Substitution notebook: a minibinder against a Dokdonia peroxiredoxin-family protein

The target is the alkyl hydroperoxide reductase/thiol specific antioxidant/Mal allergen protein from Dokdonia, possibly a single domain of it.

Target sequence: MKLMLLVLLIILTSCQERQKDYKETLIEGSNIKALNYDGLDYYIQNHPSETLVINFWATWCAPCIKELPAFEKLGEEYKNKDVTVLLVSLDFPDQLDALKIFVEKKNLQSEVLYLDDGDANRWIPKVDDSWSGAIPATLITGSKRKKFYERSFTYEEIEQELNTLIN

Starting minibinder: DIIEKIDKILQKIHGKLNKEISYLQSEQKRKGPSEETEKEIIKLQDINEIVRAILIIITEYLLNQ

Co-folded model of the target and the binder:
Amino acid sequence: MKLMLLVLLIILTSCQERQKDYKETLIEGSNIKALNYDGLDYYIQNHPSETLVINFWATWCAPCIKELPAFEKLGEEYKNKDVTVLLVSLDFPDQLDALKIFVEKKNLQSEVLYLDDGDANRWIPKVDDSWSGAIPATLITGSKRKKFYERSFTYEEIEQELNTLIN
Amino acid sequence: DIIEKIDKILQKIHGKLNKEISYLQSEQKRKGPSEETEKEIIKLQDINEIVRAILIIITEYLLNQ
């Protein structure tokens, strides 16, 4: 009977299911991706690196800017250990020019993403249930382990936390 | 430094206001429009814009020291 062939075809088509509905655009005149949270989550889940260090920041956040050199150094020192730093901006929509100028002026080497999602009650708890929404904040996530931090770091501090998760 | 402590407090206030505004907006989506809820959303949005403006000023001050 042909039923087994039909079931096999259904299984094969099901294995090629794609994530359909995240939003991703480029901020005009830049290489910065603008994403809603579902887009950011998809980007993280499908990122080729084993470990991601995700730093939530903004150009209006002085302690965020003060710590950026530590994350830039982390990304450089650990790139050969399958670690990628992502700088996720929570800048206001009317400050995208300031974001572009800042990224260029500081010559940031880590990838910068712009998170544009007004549904903070929905997405903030999805990052971590304890998060107040305050920045700076950092999520270290990999295939088996993750840890969230609502604080700023020196290089030595963030390196120590990363090493507890990758070793 | 007192300015850095004020910044940290305002970062928490800003985060909490974003979550509360989002919560009230989701309540309107679930329950339907309410004039009382809409007025509260606008009030919180106005406060949050002031907080954002202060954070921008504080950041410029701290980066120029």
């Amino acid at each position: 009977m042909k039923l087994m062939l039909l079931v096999l075809l259904i299984i094969l088509t099901s294995c090629q299911e794609r994530q359909k509905d995240y939003k991703e655009t480029l901020i005009e005149g830049s290489n910065i991706k603008a994403l809603n949270y579902d887009g950011l989550d998809y980007y993280i889940q499908n990122h080729p690196s084993e470990t991601l260090v995700i730093n939530f920041w903004a150009t209006w956040c002085a302690p965020c800017i003060k710590e950026l050199p530590a994350f830039e150094k982390l990304g450089e020192e650990y790139k050969n250990k399958d670690v990628t730093v992502l700088l996720v901006s929570l800048d206001f929509p009317d400050q995208l020019d300031a974001l572009k100028i800042f990224v260029e002026k500081k010559n940031l080497q880590s990838e910068v993403l712009y998170l544009d999602d007004g549904d903070a009650n929905r997405w903030i708890p999805k990052v971590d249930d304890s998060w107040s929404g305050a920045i700076p904040a950092t999520l270290i996530t990999g295939s088996k382990r993750k840890k969230f931090y609502e604080r700023s770091f020196t290089y030595e501090e963030i390196e120590q936390e990363l090493n507890t998760l990758i070793n | 430094d007192i300015i850095e402590k004020i910044d940290k407090i305002l970062q928490k206030i800003h985060g909490k206001l974003n979550k509360e505004i989002s919560y009230l907006q989701s309540e309107q989506k679930r329950k339907g429009p309410s004039e009382e809820t809409e007025k509260e959303i606008i009030k919180l949005q106005d406060i949050n814009e002031i907080v954002r403006a202060i954070l921008i000023i504080i950041t410029e001050y701290l980066l120029n020291q």

Structures and outcomes alike are computed, not measured: every effect reported here rests on how a structure prediction model rates the interface.

Round 1. Binding by the K19I variant is predicted to surpass that of the running best, here the starting design, by a large margin. Position 19 lies on the binder's helix 1. Lys19 rests against the target's Ile124 and its side chain hydrogen-bonds to the backbone of the target's Trp131. Ile19 loses that bond but keeps Ile124. An uncharged, greasy side chain probably suits this hydrophobic neighbor better. The running best now carries Ile19.

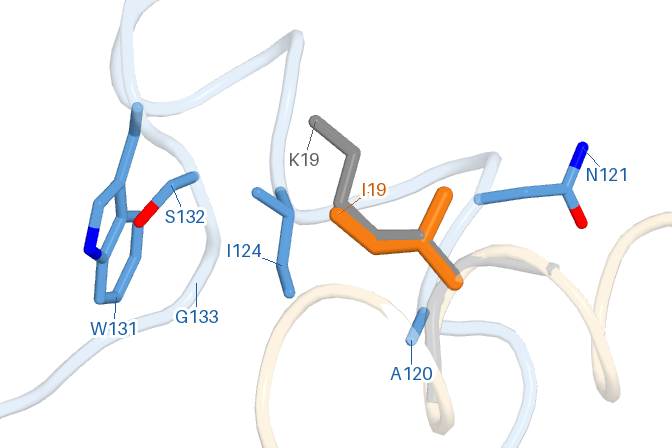
K19I, with the old side chain in gray, the new one in orange and target residues including Ile124 and Trp131 in blue. Dashes in these pictures mark polar contacts in a single prediction; the text follows the consensus of the predictions, so the two can differ.

Round 2. It is binding to the target that is assessed for the D7L/Q11Y/S22Y/R52W variant; the variant is predicted to bind far less strongly than the running best. On helix 1, Asp7 touches the target's Pro63, Gln11 covers Trp60, Cys61 and Ala134, and Ser22 hydrogen-bonds to Asp119 and to the backbones of Ala120 and Asn121. On helix 2, Arg52 lies on Phe92. The variant has no reliable predicted placement, so no new contacts can be read. Tyrosine may be too bulky for Ser22's place, though four changes share the result. The running best stands.

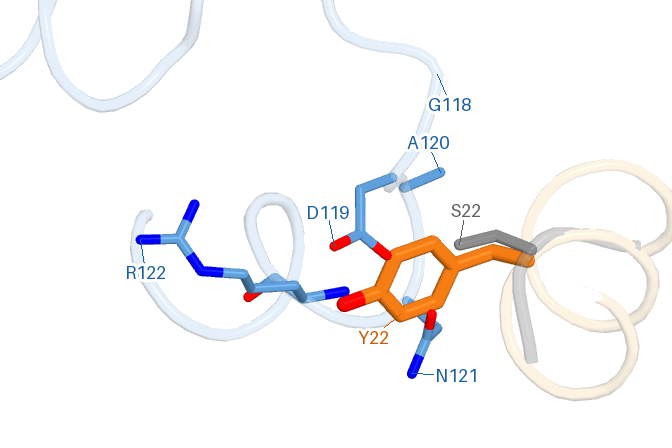
S22Y, laid onto the earlier design's pose, beside the target's Asp119, Ala120 and Asn121.

Round 3. I19N is likely, relative to the running best, strongly detrimental to binding the target. This single substitution on helix 1 replaces Ile19, which sits against the target's Ile124, with a residue whose backbone hydrogen-bonds to the target's Asn121. Elsewhere, the binder's Gln11 gains packing and a side-chain hydrogen bond to the backbone of the target's Ile135, but loses Cys61; Asp7 loses Pro63 and His14 loses Trp60. Polar asparagine is presumably a poor replacement for a hydrophobic contact. Ile19 stays.

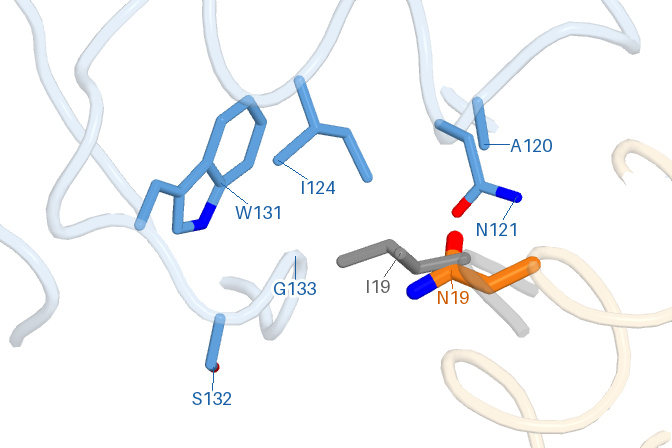
I19N, near the target's Asn121 and Ile124.

Round 4. Binding of the binder after Q11T/L55Q/L62Q is predicted to be much worse than that of the running best. Thr11, on helix 1, gives up the target's Trp60 and Cys61, keeps Ala134, and adds packing and a side-chain hydrogen bond to the backbone of Ile135. On helix 2, Gln55 still lies on Trp60 and Gln62 still lies on Ala62. The contacts there persist, so the likelier cost is placing polar groups where leucines had been, but the three effects cannot be separated. None is carried forward.

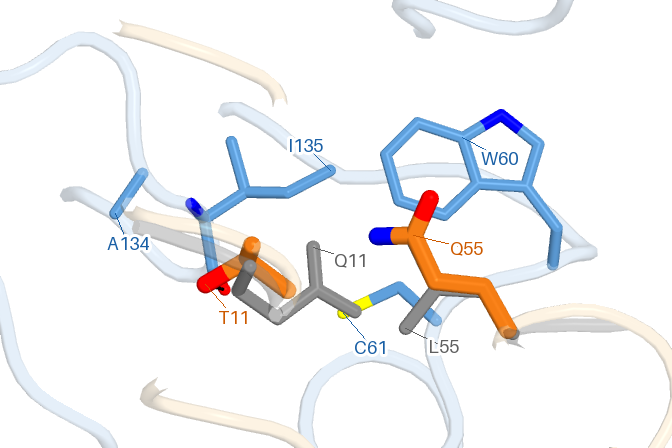
Q11T and L55Q, with the target's Trp60, Cys61, Ala134 and Ile135.

Round 5. Scoring of I19K/Y23F/T59K against the target places it far below the running best in predicted binding. Lys19 restores the side-chain hydrogen bond to the backbone of the target's Trp131 and touches Ala120 and Ile124. Phe23 holds Tyr23's place on Asn121. On helix 2, Thr59 hydrogen-bonds to the backbones of the target's Trp60 and Ala62; Lys59 loses both bonds, while reaching Ile65. The binder's Lys12 also gains a salt bridge with Glu150. The return of a charge at position 19 agrees with round 1, though the blame remains shared. The running best is unchanged.

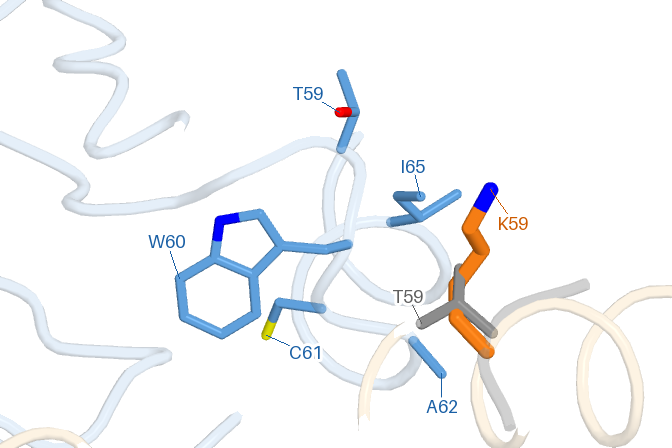
T59K, among the target's Trp60, Cys61, Ala62 and Ile65.

Round 6. For the binder in complex with the target, the K12E/I19S/S22R/Y23F variant is predicted to be a strongly affinity-reducing change. All four positions are on helix 1. In the running best, Lys12 touches the target's Ala134, Ile19 meets Ile124, Ser22 bonds with Asp119, Ala120 and Asn121, and Tyr23 lies on Asn121. With the substitutions, the model cannot settle on a docking position. Arg22 is far larger than serine and may crowd its site, but nothing isolates it. The variant is set aside.

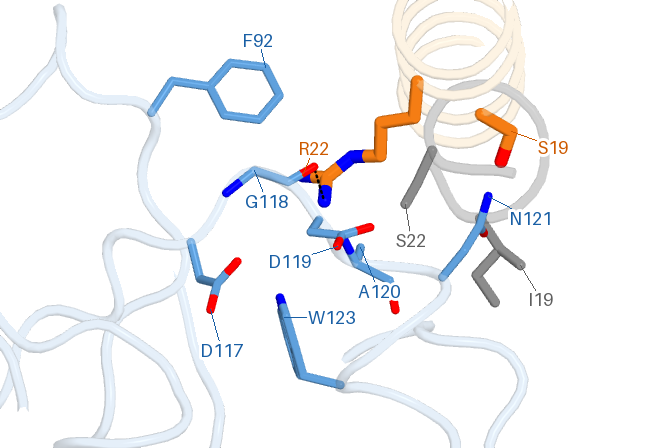
S22R and I19S, with target residues including Asp119, Ala120 and Asn121.

Round 7. Binding by the K12L/H14I/S22H/R52N variant is predicted to trail that of the running best by a wide margin. His14, on helix 1, lies against the target's Trp60 and Phe92, and Arg52, on helix 2, also covers Phe92. Lys12 and Ser22 hold the contacts given in round 6. No dependable interface is predicted afterwards. Replacing His14 with isoleucine removes an aromatic ring from beside two others, one possible cost among four. The earlier residues remain.

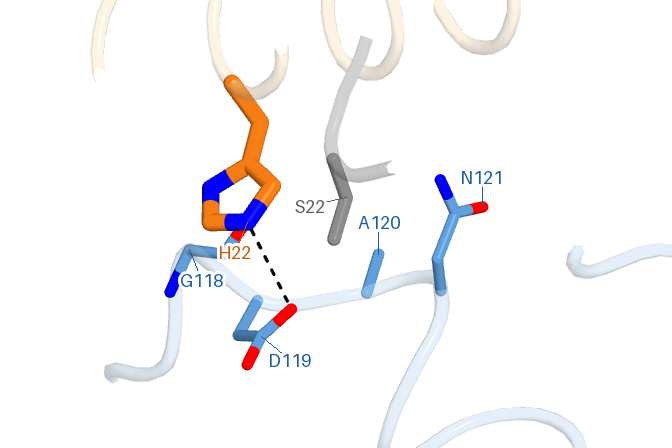
S22H, beside the target's Gly118, Asp119, Ala120 and Asn121.

Round 8. It is binding to the target that is assessed for the G15Y/L62P/L63P variant; the variant is predicted to bind far less strongly than the running best. Gly15, on helix 1, makes only slight contact with the target's Ser132, Gly133 and Ala134. Leu62 and Leu63, on helix 2, rest on Ala62 and Ile65. The altered binder has no trustworthy pose. Proline tends to disrupt helices, so two in a row probably harm helix 2 itself, although Tyr15 may contribute. The running best holds.

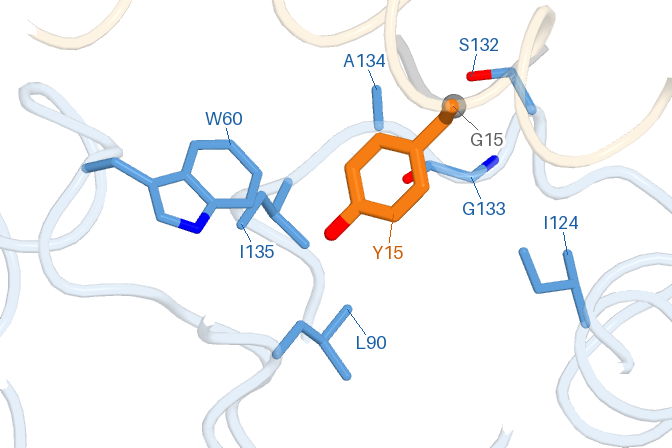
G15Y, laid onto the earlier design's pose, near the target's Ser132, Gly133 and Ala134.

Round 9. Q11K/L55F/T59V is likely, relative to the running best, strongly detrimental to binding the target. Gln11 covers the target's Trp60, Cys61 and Ala134; Leu55 lies on Trp60; Thr59 touches Trp60 and Ala62 and hydrogen-bonds to both backbones. The new complex is too uncertain to show what replaces these contacts. Valine is close to threonine in size but has no side-chain hydroxyl for those bonds, a plausible part of the loss. No change is kept.

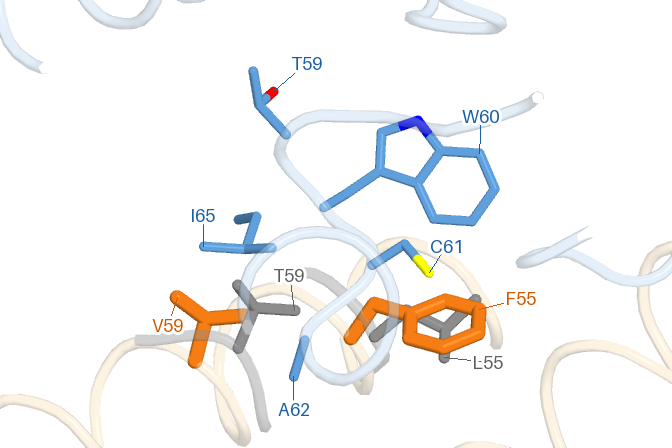
T59V and L55F, laid onto the earlier design's pose, with the target's Trp60 and Ala62 among the residues drawn.

Round 10. Binding of the binder after K12M/R52E/L55Y/L63Y is predicted to be much worse than that of the running best. Lys12 touches the target's Ala134 from helix 1. On helix 2, Arg52 covers Phe92, Leu55 lies on Trp60 and Leu63 on Ile65. None of these pairings can be followed into the variant, whose placement is unresolved. Tyrosine is larger and more polar than leucine, which may tell against it at positions 55 and 63. The running best goes on unaltered.

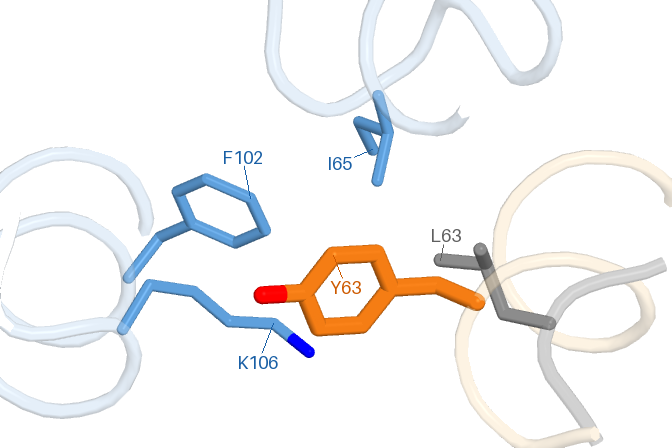
L63Y, laid onto the earlier design's pose, near the target's Ile65, Phe102 and Lys106.

Round 11. Scoring of I19N/I56W/T59I/L62K against the target places it far below the running best in predicted binding. Ile19 meets the target's Ile124; Ile56, on helix 2, only grazes Trp60 and Gln95; Thr59 bonds to the backbones of Trp60 and Ala62; Leu62 rests on Ala62. The model offers no firm arrangement for the variant. Asn19 already fared badly alone in round 3, so it is a likely contributor, with the other three unresolved. All four are dropped.

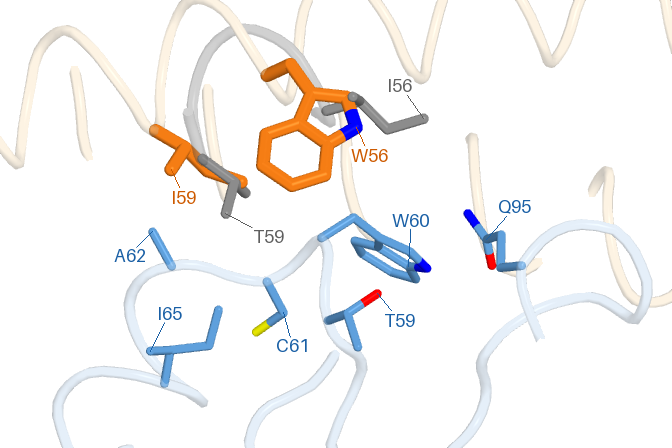
T59I and I56W, with target residues including Trp60, Ala62 and Gln95.

Round 12. For the binder in complex with the target, the D7N/Q11L/R52Q variant is predicted to be an affinity-enhancing change. Leu11 keeps the target's Trp60 and Cys61 and exchanges Ala134 for Pro63. Asn7 now only brushes Ala62 and Pro63, while Gln52 still covers Phe92. The binder's Leu63 also gains contact with Lys66. Hydrophobic leucine probably suits its largely nonpolar surroundings, but the three substitutions were not tested apart. All three join the running best.

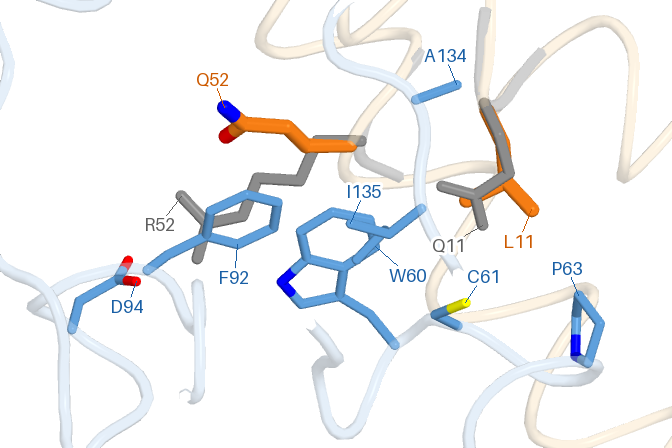
Q11L and R52Q, with the target's Trp60, Cys61, Pro63 and Phe92 among the residues drawn.

Round 13. Binding by the I13L/N18I/S26N/I54L variant is predicted to surpass that of the running best. On helix 1, Asn18 only skims the target's Ala120, whereas Ile18 packs against both Ala120 and Ile124. Ser26 has a faint contact with Asn121; Asn26 makes a side-chain hydrogen bond to Asp119. Positions 13 and 54 have no steady target contact before or after, so contacts say nothing about their share. Added hydrophobic contact at position 18 is a reasonable partial explanation. The running best takes all four.

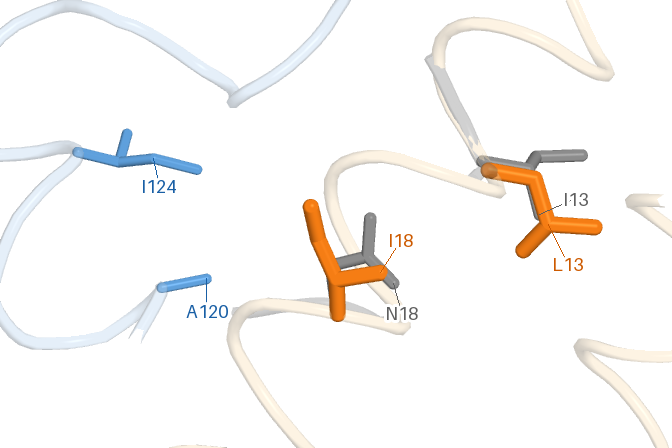
N18I and I13L, with the target's Ala120 and Ile124.

Round 14. It is binding to the target that is assessed for the L11F/S22K/Q52R variant; the variant is predicted to bind far less strongly than the running best. Leu11 lies on the target's Trp60, Cys61 and Pro63, Ser22 bonds with Asp119, Ala120 and Asn121, and Gln52 covers Phe92. The predicted complex loses its definition, taking these contacts with it. Lys22 is much longer than serine and may not fit its place, but the trio cannot be untangled. Leu11, Ser22 and Gln52 remain.

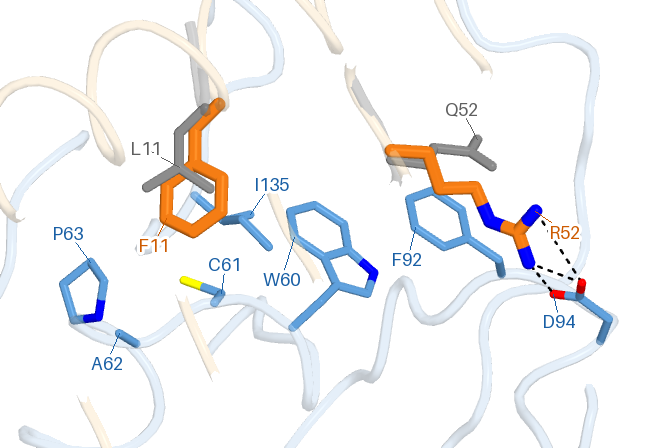
L11F and Q52R, with target residues including Trp60, Cys61, Pro63 and Phe92.

Round 15. T59F is likely, relative to the running best, detrimental to binding the target. Alone on helix 2, Phe59 touches more of the target, adding Cys61 and Ile65 to Trp60 and Ala62, but cannot make Thr59's side-chain hydrogen bonds to the backbones of Trp60 and Ala62. Elsewhere the binder loses the Glu4 salt bridge with Lys66, His14's contact with Trp60 and Leu63's with Ile65. The extra packing apparently does not repay the lost polar contacts. Thr59 stays.

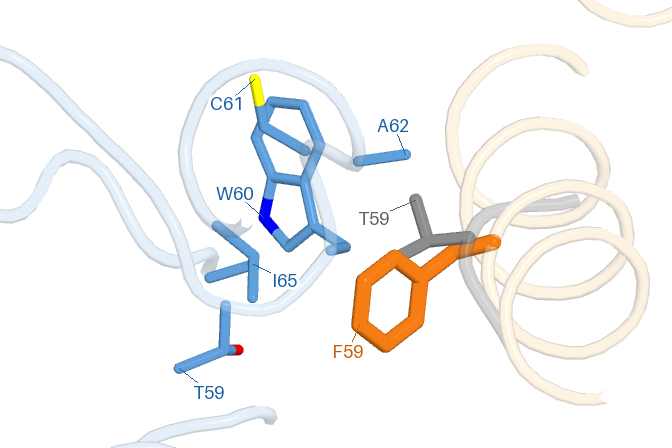
T59F, among the target's Trp60, Cys61, Ala62 and Ile65.

Round 16. Binding of the binder after K16L is predicted to be about on par with that of the running best. Position 16, on helix 1, makes only marginal contact with the target's Ser132, and leucine does no more there than lysine. The binder's Lys12 loses its salt bridge with Glu150, without a clear predicted penalty. So slight a contact probably leaves this position little influence. Lys16 is retained.

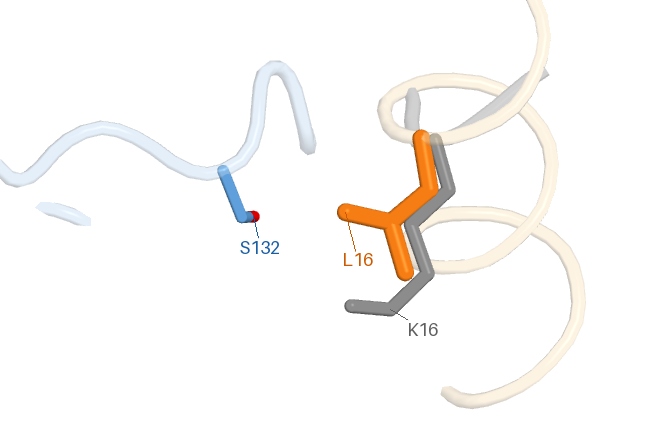
K16L, beside the target's Ser132.

Round 17. Scoring of S22K/I56T/T59P against the target places it far below the running best in predicted binding. Ser22 and Thr59 hold the hydrogen bonds described above, and Ile56 now packs on the target's Phe92 and Gln95. No credible pose survives the three substitutions. Proline within helix 2 is a likely source of trouble, yet Lys22 and Thr56 could also matter. The running best is left as it was.

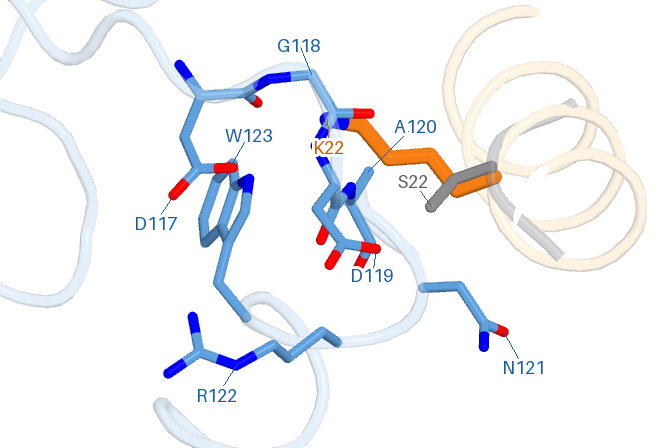
S22K, laid onto the earlier design's pose, with target residues including Asp119, Ala120 and Asn121.

The overall best is the design reached in round 13, predicted to bind far better than the start. It differs by D7N/Q11L/I13L/N18I/K19I/S26N/R52Q/I54L.

Final design: DIIEKINKILLKLHGKLIIEISYLQNEQKRKGPSEETEKEIIKLQDINEIVQALLIIITEYLLNQ

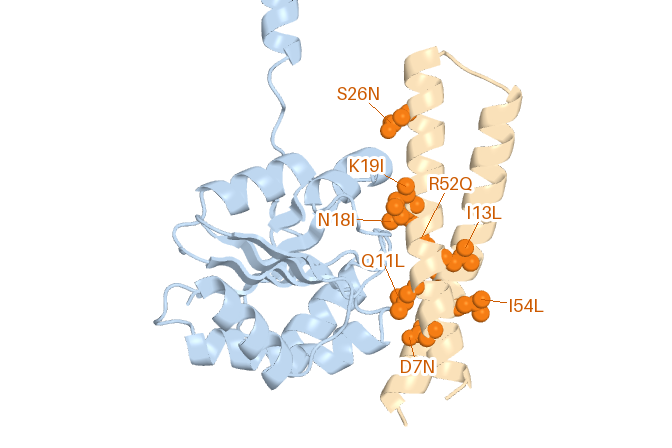
The whole final complex, with the target in pale blue, the binder in pale orange and the side chains that differ from the start as orange spheres.

What this target wants from a binder, as far as the predictions favor anything, is a greasy helical face with a few well-placed polar contacts. The clearest lesson is at position 19, beside the target's Ile124: isoleucine is favored over both lysine and asparagine, each comparison made with a single substitution. Isoleucine at 18 and leucine at 11 extend the hydrophobic contact, but both arrived in groups, so their own shares are unknown.

Position 59 favors threonine, small and able to hydrogen-bond to the backbones of the target's Trp60 and Ala62. Phenylalanine alone is predicted to be worse there; lysine, valine, isoleucine and proline appear only in losing groups. Position 22 favors serine, which reaches Asp119, Ala120 and Asn121. Every replacement tried was larger and came in a losing group, so caution is advised rather than a firm rule.

On helix 2, leucines at 55, 62 and 63 cover the target's Trp60, Ala62, Ile65 and Lys66, and no group replacing any of them did well. At position 52, glutamine keeps the contact with Phe92 and belongs to a favored group. Position 16 appears tolerant. The predictions advise against polar or charged residues at 19, bulk at 22 and proline within helix 2, the last two still resting on combined changes.